Mutations in an antibody Fv modelled against cytochrome c-551

The target, cytochrome c-551 from Staphylococcaceae: MRTRITVLLFVILLAGCGTTEDRSTVQKETVADSEPGELVYKQTCVGCHGQDLDGRGSSMKDLRHIGSKLSEEDIKNVVINGRRSMPSGLVKDDEELDALVKWLHSHK

The starting Fv: VH: DVQLQESGPSLVKPSQTLSLTCSVTGDSSIKEAWSWIRKFPGNRLEYMGYVYTDGDTDYNPSLKSRISITRDTSKNQYYLDLNSVTTEDTATYYCANGPDKYWGQGTLVTVSA VL: DIVLTQSPATLSVTPGNSVSLSCRASQSVSDNVHWYQQKSHESPRLLIKYASELESGIPSRFRGRGRGTRFRLSINSVETEDFGMYFCQQRDFFPRTFGGGTKLEIK

Predicted starting complex, target first:
């Protein structure tokens, strides 16, 4: 039994990771087969952390092995509260946050 | 609900280390992050630093050579050490949770000879 | 550090009237501004999250608006328990910083 998750795509660019002049509102596409956490990552995190989680040339932003470094709770805390140059409050919806955290933690 | 209580000396002499404890009770997450914030005479608030759930810290650069934030998660206690204090460190000191939603009652620390 | 400038420094109002408090950031902080109330001898109380989200348990007469560099806190029909200090806080850049405060006092 498949649960469909319709995600409204919002491109939110962060001041700490770069400026944005392109805040496009795109009518969501149905991405029923994509992992929910990956969808949140692509919407919110990819601009700073890269499509391949490689940090876009910064080892400090490299997330490819983050699940070996931080627990789910640690990752969740960083997303909620920010850390160093990473702004707080990037993912405000609890379900999206949980999905993102689980997906990130799976990368070991 | 989370309850926070600051404790420590109310009077510290110049050049000494100010040491405070934040005790956390109630329905708190053991893996919560914590902040230290102070309020100077004249109502100026200063964010001092933050300890993450993994034990790493971020300190306000204005304090980085003098500040240490540590924790004992088995006691649900968080500690502030501020070295080499001067009278300019006289303030009310608060601990707060990571979102800065729950604050302690604050403790006034006076630095004077 | 990001400087938050609050104005006015003091605002005198008769209960029942409405007020608006200003907070201006030295550069864009997106919507990453919180508002706090602090009454005499109390800890700060969170009122508004992320510029406009009313914190649970806060009366609906409080309302926040703003994005970028300009933020406002409005209080419709001020009540006697609303007098005290109000602070804005930005959370977009480290260290988190606070405005200098606005004192809301009875006229």
């Amino acid at each position: 039994m498949r649960t469909r998750i319709t995600v409204l795509l919002f491109v939110i660019l962060l001041a700490g990771c770069g400026t944005t002049e392109d805040r496009s509102t795109v009518q969501k596409e149905t991405v029923a087969d994509s992992e929910p956490g990956e969808l949140v990552y692509k919407q919110t995190c990819v601009g700073c952390h890269g499509q391949d989680l490689d940090g876009r040339g910064s080892s400090m932003k490299d997330l490819r092995h983050i699940g070996s470094k931080l627990s789910e709770e640690d990752i969740k805390n960083v997303v909620i509260n920010g850390r160093r140059s990473m702004p707080s409050g990037l993912v405000k919806d609890d379900e999206e946050l949980d999905a993102l955290v689980k997906w990130l933690h799976s990368h070991k | 609900d989370v309850q926070l209580q600051e404790s420590g000396p109310s009077l510290v002499k110049p050049s000494q280390t100010l040491s405070l404890t934040c005790s956390v009770t109630g329905d708190s997450s053991i893996k919560e992050a914590w902040s230290w914030i102070r309020k100077f005479p004249g109502n100026r608030l200063e964010y001092m630093g933050y300890v993450y759930t993994d034990g790493d810290t971020d300190y306000n650069p204005s304090l980085k050579s003098r500040i240490s934030i540590t924790r004992d998660t088995s006691k649900n206690q968080y500690y502030l050490d501020l070295n080499s204090v001067t009278t300019e460190d006289t303030a009310t000191y608060y601990c707060a949770n990571g979102p800065d939603k729950y604050w302690g009652q604050g403790t006034l620390v006076t630095v004077s000879a | 550090d990001i400087v938050l400038t609050q104005s006015p420094a003091t605002l005198s109002v008769t209960p029942g009237n409405s007020v608006s408090l200003s907070c201006r950031a030295s550069q864009s902080v997106s919507d990453n501004v919180h508002w706090y109330q602090q009454k005499s001898h109390e800890s700060p109380r969170l009122l508004i999250k992320y510029a406009s989200e009313l914190e649970s348990g806060i009366p609906s007469r409080f309302r926040g608006r703003g994005r970028g560099t300009r933020f406002r806190l409005s209080i419709n029909s001020v009540e006697t328990e609303d007098f005290g200090m109000y602070f804005c806080q930005q959370r977009d850049f480290f260290p988190r910083t606070f405005g200098g405060g606005t004192k809301l006092e009875i006229k």

The site was a helical stretch of the target, from Glu73 to Asn81, together with Leu70 and the loop from Gly82 to Lys92. Binder residues carry H: or L: for the heavy or light chain, target residues have no prefix, and numbering is sequential along each chain. All structures and binding effects described here were computed, not measured.

At the start, the heavy chain held the helix and the beginning of the loop. H:Lys31 met Glu73, H:Thr53 hydrogen-bonded to Asp74, and H:Tyr50 to Asn81. H:Tyr52 lay against Arg83, while H:Asp54, H:Asp56 and H:Asp58 formed salt bridges with the Arg83 and Arg84 pair. From the light chain, L:Arg96 bonded to the Asn81 backbone, L:Asn32 and L:Arg91 held Ser88, L:Tyr50 rested on Gly89 and Lys92, and L:Asp31 paired with Lys92. Each mutant was made from, and compared with, the best design so far, called the reference.

The first mutant had phenylalanine in place of H:Asp54 and histidine in place of L:Asp92, and gave a predicted gain. The aspartate at H:54 had touched Leu70 and formed a salt bridge with Arg83, whereas the ring spread across Leu70, Asp74, Val78 and Arg83. L:His92 settled against Pro87, which its predecessor had only grazed. Elsewhere, hydrogen bonds to Glu73 and Ser88 disappeared, as did the salt bridge from H:Asp56 to Arg84. Better burial of nonpolar surface probably outweighed these costs, although this mutant could not divide the credit. It became the reference.

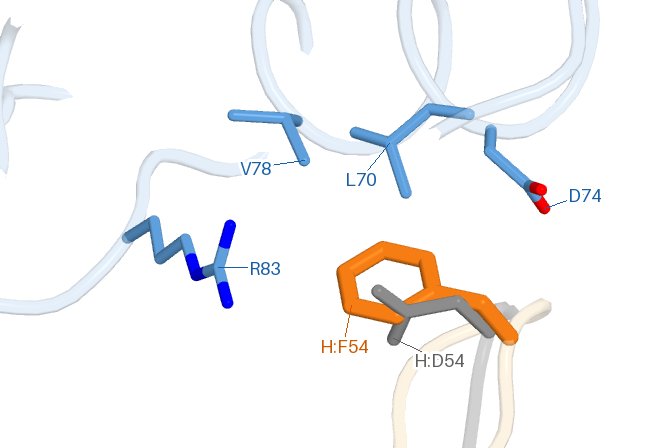
Phenylalanine in place of H:Asp54 near Leu70, Asp74, Val78 and Arg83, with the old side chain gray, the new one orange and target residues blue. Throughout, dashed lines are the polar contacts of just the one model drawn; the description keeps to bonds found in a majority of the models.

Aspartate in place of H:Phe54, with serine in place of L:His92, brought a predicted loss. The complex could not be modelled reliably, so the new contacts were unknown. Both rings had gone, one from the patch around Leu70 and Val78 and the other from Pro87, and small polar side chains would be expected to cover less of either surface.

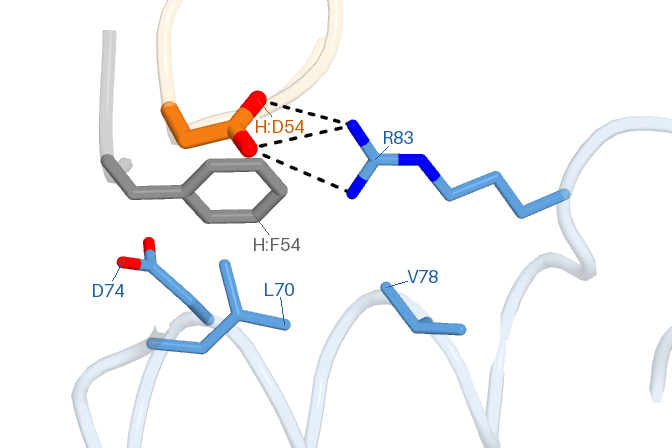
Aspartate in place of H:Phe54, with Leu70, Asp74, Val78 and Arg83.

A large predicted loss followed from glutamate in place of H:Tyr52 and tyrosine in place of H:Pro99. In the reference, H:Tyr52 lay on Val78 and Arg83, and the proline just brushed Asn81. No dependable arrangement emerged for the mutant. Glutamate might seem a natural partner for Arg83, but it would make a poor cover for Val78, and replacing the proline could also have reshaped CDR-H3.

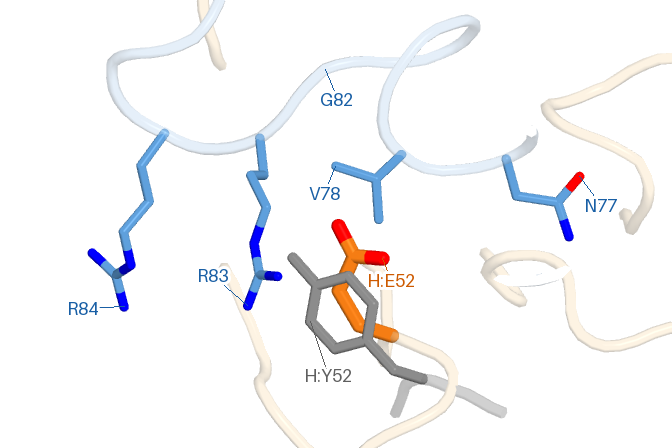
Glutamate in place of H:Tyr52, with Asn77, Val78, Gly82, Arg83 and Arg84.

Valine in place of H:Tyr52, combined with glutamate in place of L:Asp31, also produced a large predicted loss, with the binding geometry unresolved. Valine is nonpolar but lacks the broad face that tyrosine had offered Val78 and Arg83. Glutamate kept the charge that had paired with Lys92 but lengthened the side chain. Either mutation could have been responsible.

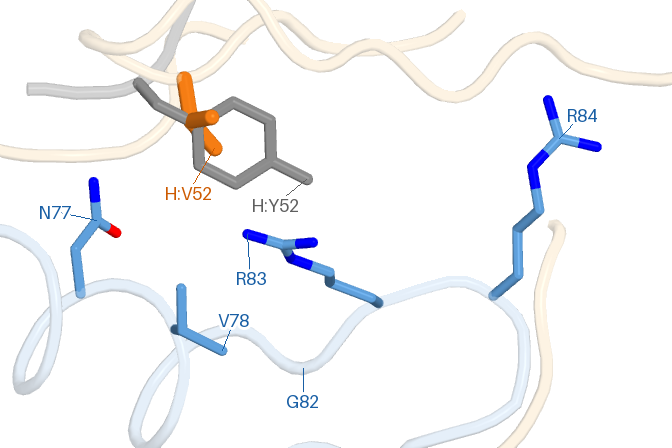
Valine in place of H:Tyr52, with Asn77, Val78, Gly82, Arg83 and Arg84.

With tyrosine in place of both H:Gly98 and L:Asp31, the result was a predicted loss. The glycine had sat at the edge of contact with Asn81, where a ring may have had little room, and a neutral residue at L:31 could not keep the salt bridge to Lys92. The model was too uncertain to show where either tyrosine went.

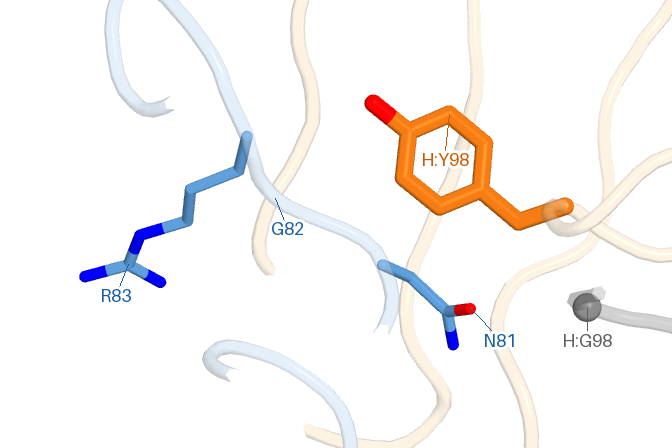
Tyrosine in place of H:Gly98, with Asn81, Gly82 and Arg83.

Serine in place of L:Phe93, on its own, yielded a predicted gain. The phenylalanine had made no consistent contact with the target, and the serine only skimmed Arg84 and Ser85. The clearer changes were nearby: L:Phe94 formed a backbone-to-backbone hydrogen bond with Arg84, and L:Asn32 recovered its bond to the Ser88 side chain. Removing an idle ring may have let CDR-L3 sit more closely along the target loop. This mutant became the reference.

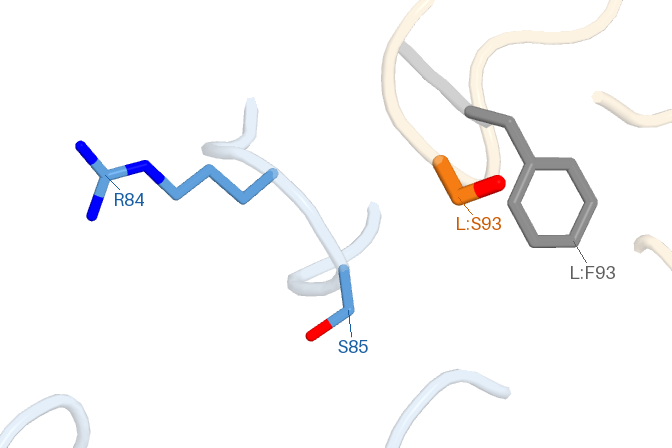
Serine in place of L:Phe93, with Arg84 and Ser85.

Tyrosine in place of H:Thr53 and methionine in place of H:Phe54 together led to a large predicted loss. The threonine had hydrogen-bonded to Asp74 and lain against Asn77, and a much longer side chain would struggle to put its hydroxyl in the same spot. The neighbouring ring was removed at the same time, and with no trustworthy model the two effects could not be separated.

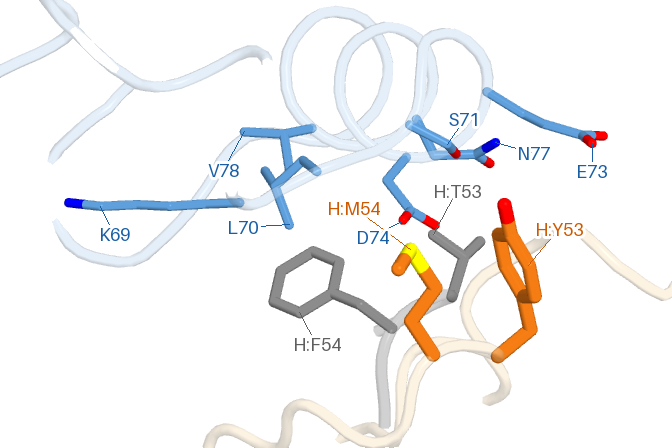
Tyrosine in place of H:Thr53 and methionine in place of H:Phe54, overlaid on the reference pose near Leu70, Asp74, Asn77 and Val78.

For lysine in place of L:Arg96 there was a predicted loss. Both side chains were positive and both hydrogen-bonded to the Asn81 backbone, so the contacts did not explain the difference. Arginine's flat guanidinium group, with its several donors, may have held that bond in a better geometry.

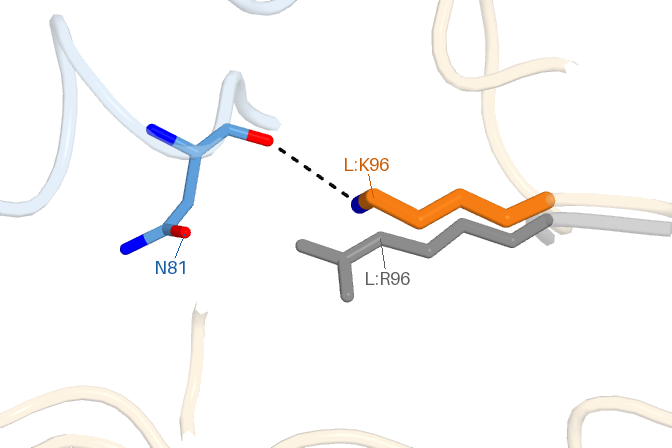
Lysine in place of L:Arg96, with Asn81.

Histidine in place of H:Lys31, paired with glutamine in place of L:Ser30, gave a predicted loss. In the current reference the lysine lay on Glu73, formed a salt bridge with Asp74 and bonded to Asn77 through its backbone. Histidine kept the packing on Glu73 and added a hydrogen bond to it, but lost the other two interactions. Neither residue at L:30 engaged the target consistently. The likelier cause was thus the exchange of a long cation for a shorter, mostly neutral ring beside two acidic residues.

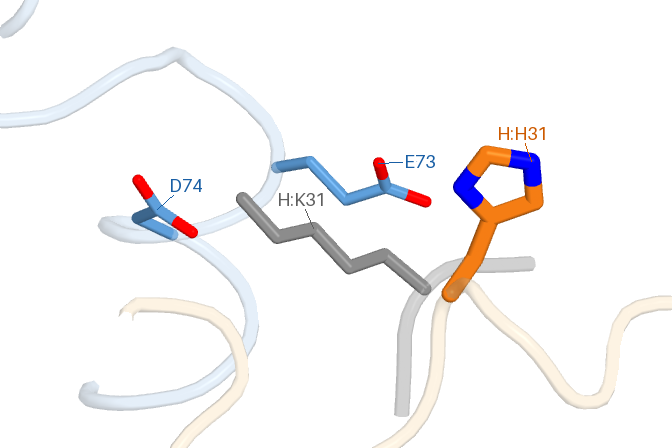
Histidine in place of H:Lys31, with Glu73 and Asp74.

The mutant with lysine in place of H:Tyr50 and tryptophan in place of H:Phe54 showed a large predicted loss and could not be placed with confidence. H:Tyr50 had both lain against Asn81 and hydrogen-bonded to it, a double role that a flexible lysine would find hard to fill. Tryptophan kept H:54 aromatic but may have been too wide for the patch.

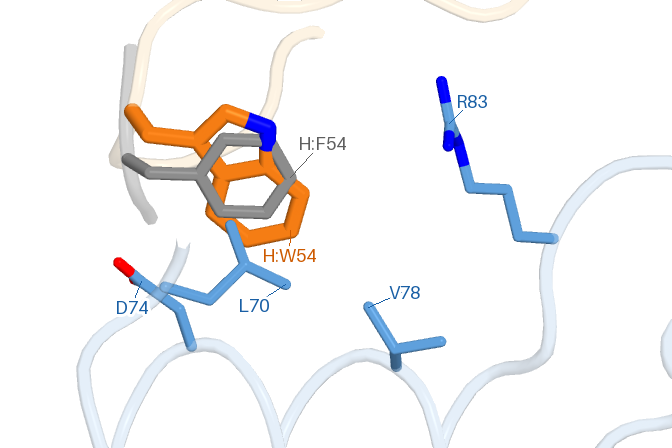
Tryptophan in place of H:Phe54, with Leu70, Asp74, Val78 and Arg83.

Asparagine in place of H:Tyr50 and arginine in place of H:Phe54 likewise resulted in a large predicted loss, again without a usable model. Asparagine can form hydrogen bonds but was perhaps too short to reach Asn81. Arginine could in principle pair with Asp74, yet it would also bring positive charge next to Arg83 and the nonpolar Leu70 and Val78.

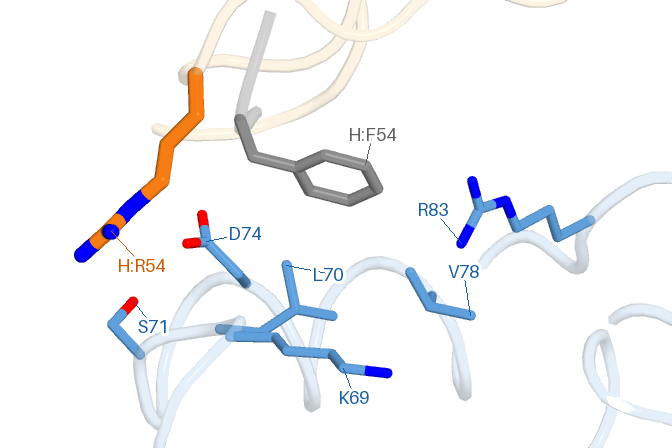
Arginine in place of H:Phe54, overlaid on the reference pose near Leu70, Asp74, Val78 and Arg83.

Putting glutamate in place of L:Asn32 and phenylalanine in place of L:Glu53 caused a large predicted loss. The asparagine had bonded to both the backbone and the side chain of Ser88, while L:Glu53 had made only glancing contact with Lys92. The mutant's contacts remained uncertain. I would suspect L:32, since a carboxylate cannot donate hydrogen bonds as an amide does, but neither mutation was tested alone.

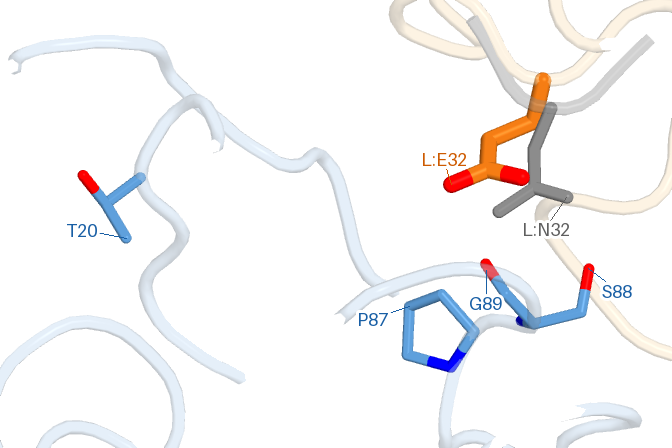
Glutamate in place of L:Asn32, with Pro87, Ser88 and Gly89.

Methionine in place of H:Phe54, this time by itself, gave a large predicted loss and no convincing bound arrangement. It could therefore have accounted for the earlier result alongside H:Tyr53. Nonpolar character alone was evidently insufficient here. A flat, rigid ring may span Leu70, Val78 and the stem of Arg83 in a way that a thin, flexible chain cannot.

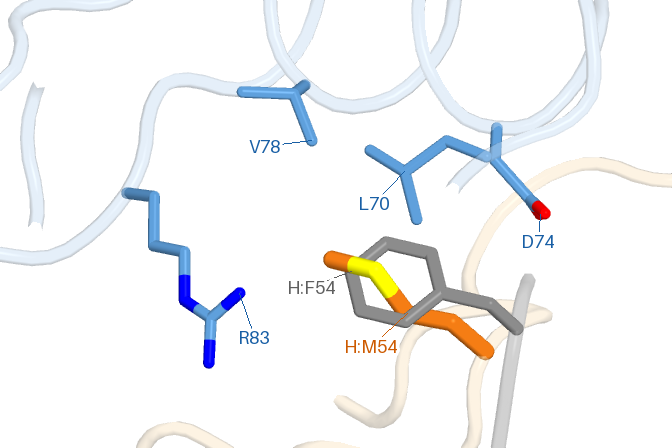
Methionine in place of H:Phe54, with Leu70, Asp74, Val78 and Arg83.

Tyrosine in place of both H:Phe54 and H:Gly98 came with a large predicted loss, and the interface was left undefined. At H:54 the only addition was a hydroxyl, which might have been crowded against the patch. However, tyrosine at H:98, close to Asn81, had already appeared in an unfavorable pair, so the hydroxyl could not be singled out.

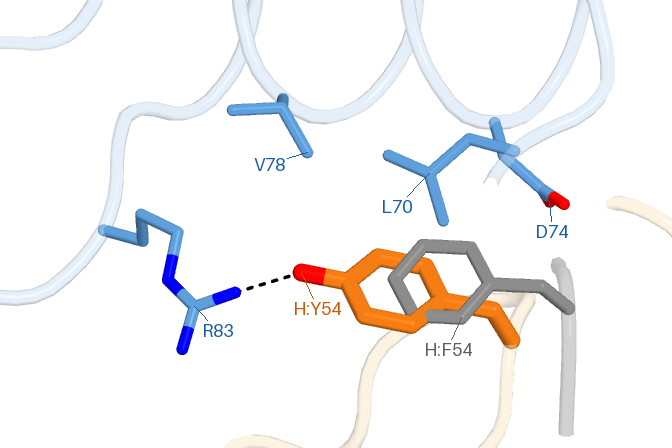
Tyrosine in place of H:Phe54, with Leu70, Asp74, Val78 and Arg83.

Aspartate in place of H:Phe54, now alone, produced a predicted loss. It touched Leu70 and restored the salt bridge with Arg83, but gave up the packing on Asp74 and Val78. Arg84 also regained a salt bridge from H:Asp56 and backbone hydrogen bonds from H:Tyr52 and H:Asp58. Even these polar interactions did not make up for the ring, which supported a role for phenylalanine in the first predicted gain. They may explain why aspartate cost less than methionine.

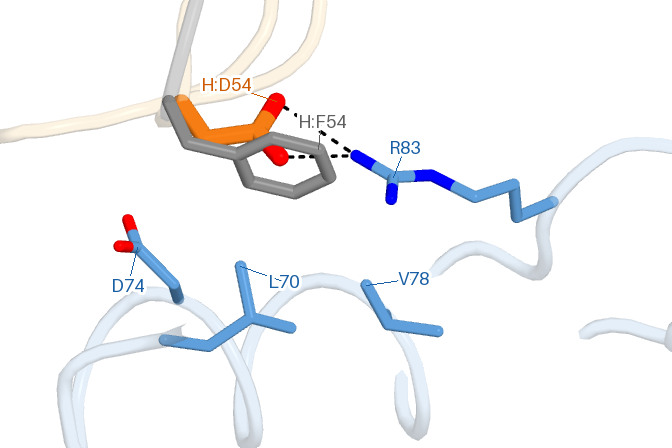
Aspartate in place of H:Phe54 as a single mutation, with Leu70, Asp74, Val78 and Arg83.

Glutamate in place of L:Asp31, without any other mutation, led to a large predicted loss. Aspartate had formed a salt bridge with Lys92, and the mutant gave no reliable picture of what replaced it. Charge alone was apparently not enough, though the contacts did not explain why one extra methylene cost so much. The result also meant that the earlier pairing with H:Val52 said little about the valine.

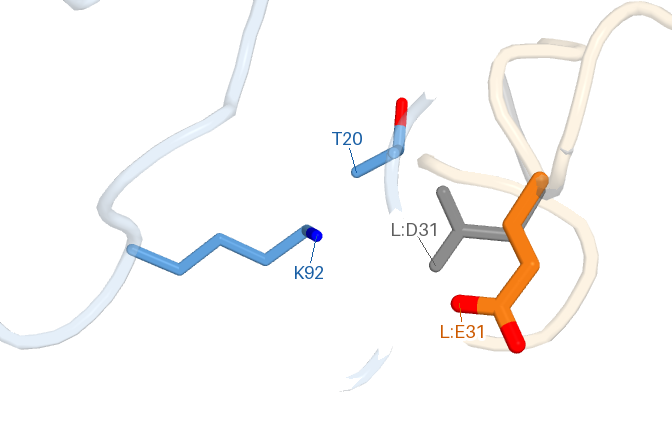
Glutamate in place of L:Asp31, overlaid on the reference pose near Thr20 and Lys92.

Valine in place of H:Ser29 and threonine in place of L:Glu53 delivered a predicted gain. Neither residue at H:29 had a persistent contact with the target, and threonine gave up the glutamate's marginal contact with Lys92. The contacts offered no explanation, and an indirect effect on loop shape was only a possibility. Both mutations were carried forward.

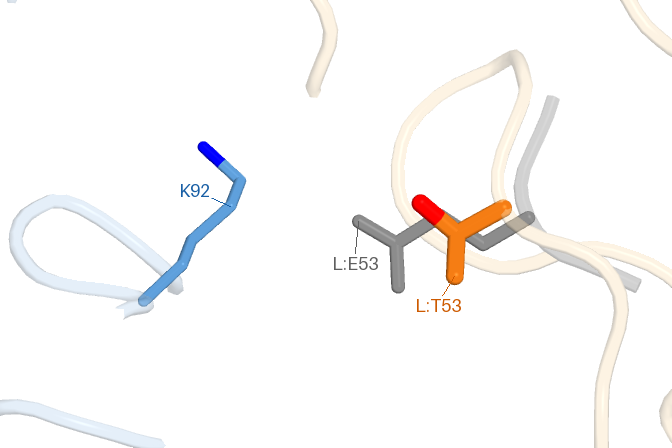
Threonine in place of L:Glu53, with Lys92.

That mutant was the best design overall, a large predicted gain over the start, with an interface modelled at moderate confidence. It carried H:Val29, H:Phe54, L:Thr53, L:His92 and L:Ser93.

Its sequence: VH: DVQLQESGPSLVKPSQTLSLTCSVTGDSVIKEAWSWIRKFPGNRLEYMGYVYTFGDTDYNPSLKSRISITRDTSKNQYYLDLNSVTTEDTATYYCANGPDKYWGQGTLVTVSA VL: DIVLTQSPATLSVTPGNSVSLSCRASQSVSDNVHWYQQKSHESPRLLIKYASTLESGIPSRFRGRGRGTRFRLSINSVETEDFGMYFCQQRHSFPRTFGGGTKLEIK

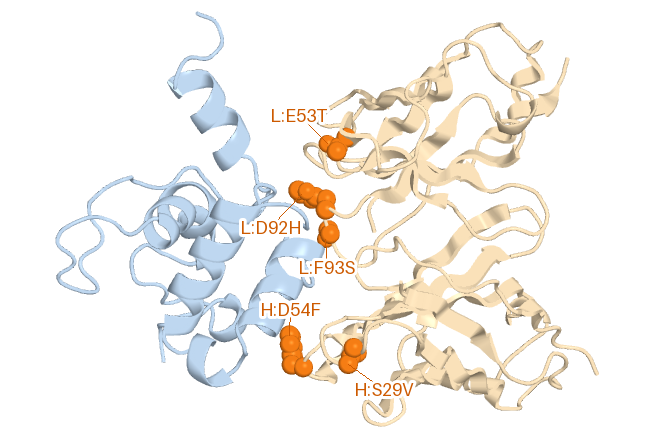
The final complex, with the target pale blue, the binder pale orange and the side chains that differ from the start as orange spheres.

For this target, the predictions favored an aromatic ring on the patch formed by Leu70, Asp74, Val78 and Arg83, with polar contacts around it. The best evidence was for phenylalanine at H:54, short acidic aspartate at L:31 facing Lys92, arginine at L:96 on the Asn81 backbone, and small serine over phenylalanine at L:93. Paired mutations gave weaker support for tyrosines at H:50 and H:52 against Asn81 and Arg83, threonine at H:53 on Asp74, lysine at H:31 by the acidic helix, an amide at L:32 for Ser88, and histidine at L:92 on Pro87. H:Asp56, H:Asp58, L:Tyr50, L:Arg91 and L:Phe94 completed the modelled interface but were never varied.

The predictions argued against trading the H:54 ring for a salt bridge or a flexible chain and, less firmly, against enlarging it or adding bulk at H:98 and H:99. They also discouraged treating similar side chains as interchangeable: glutamate for aspartate at L:31 and lysine for arginine at L:96 each kept the charge and still gave a predicted loss.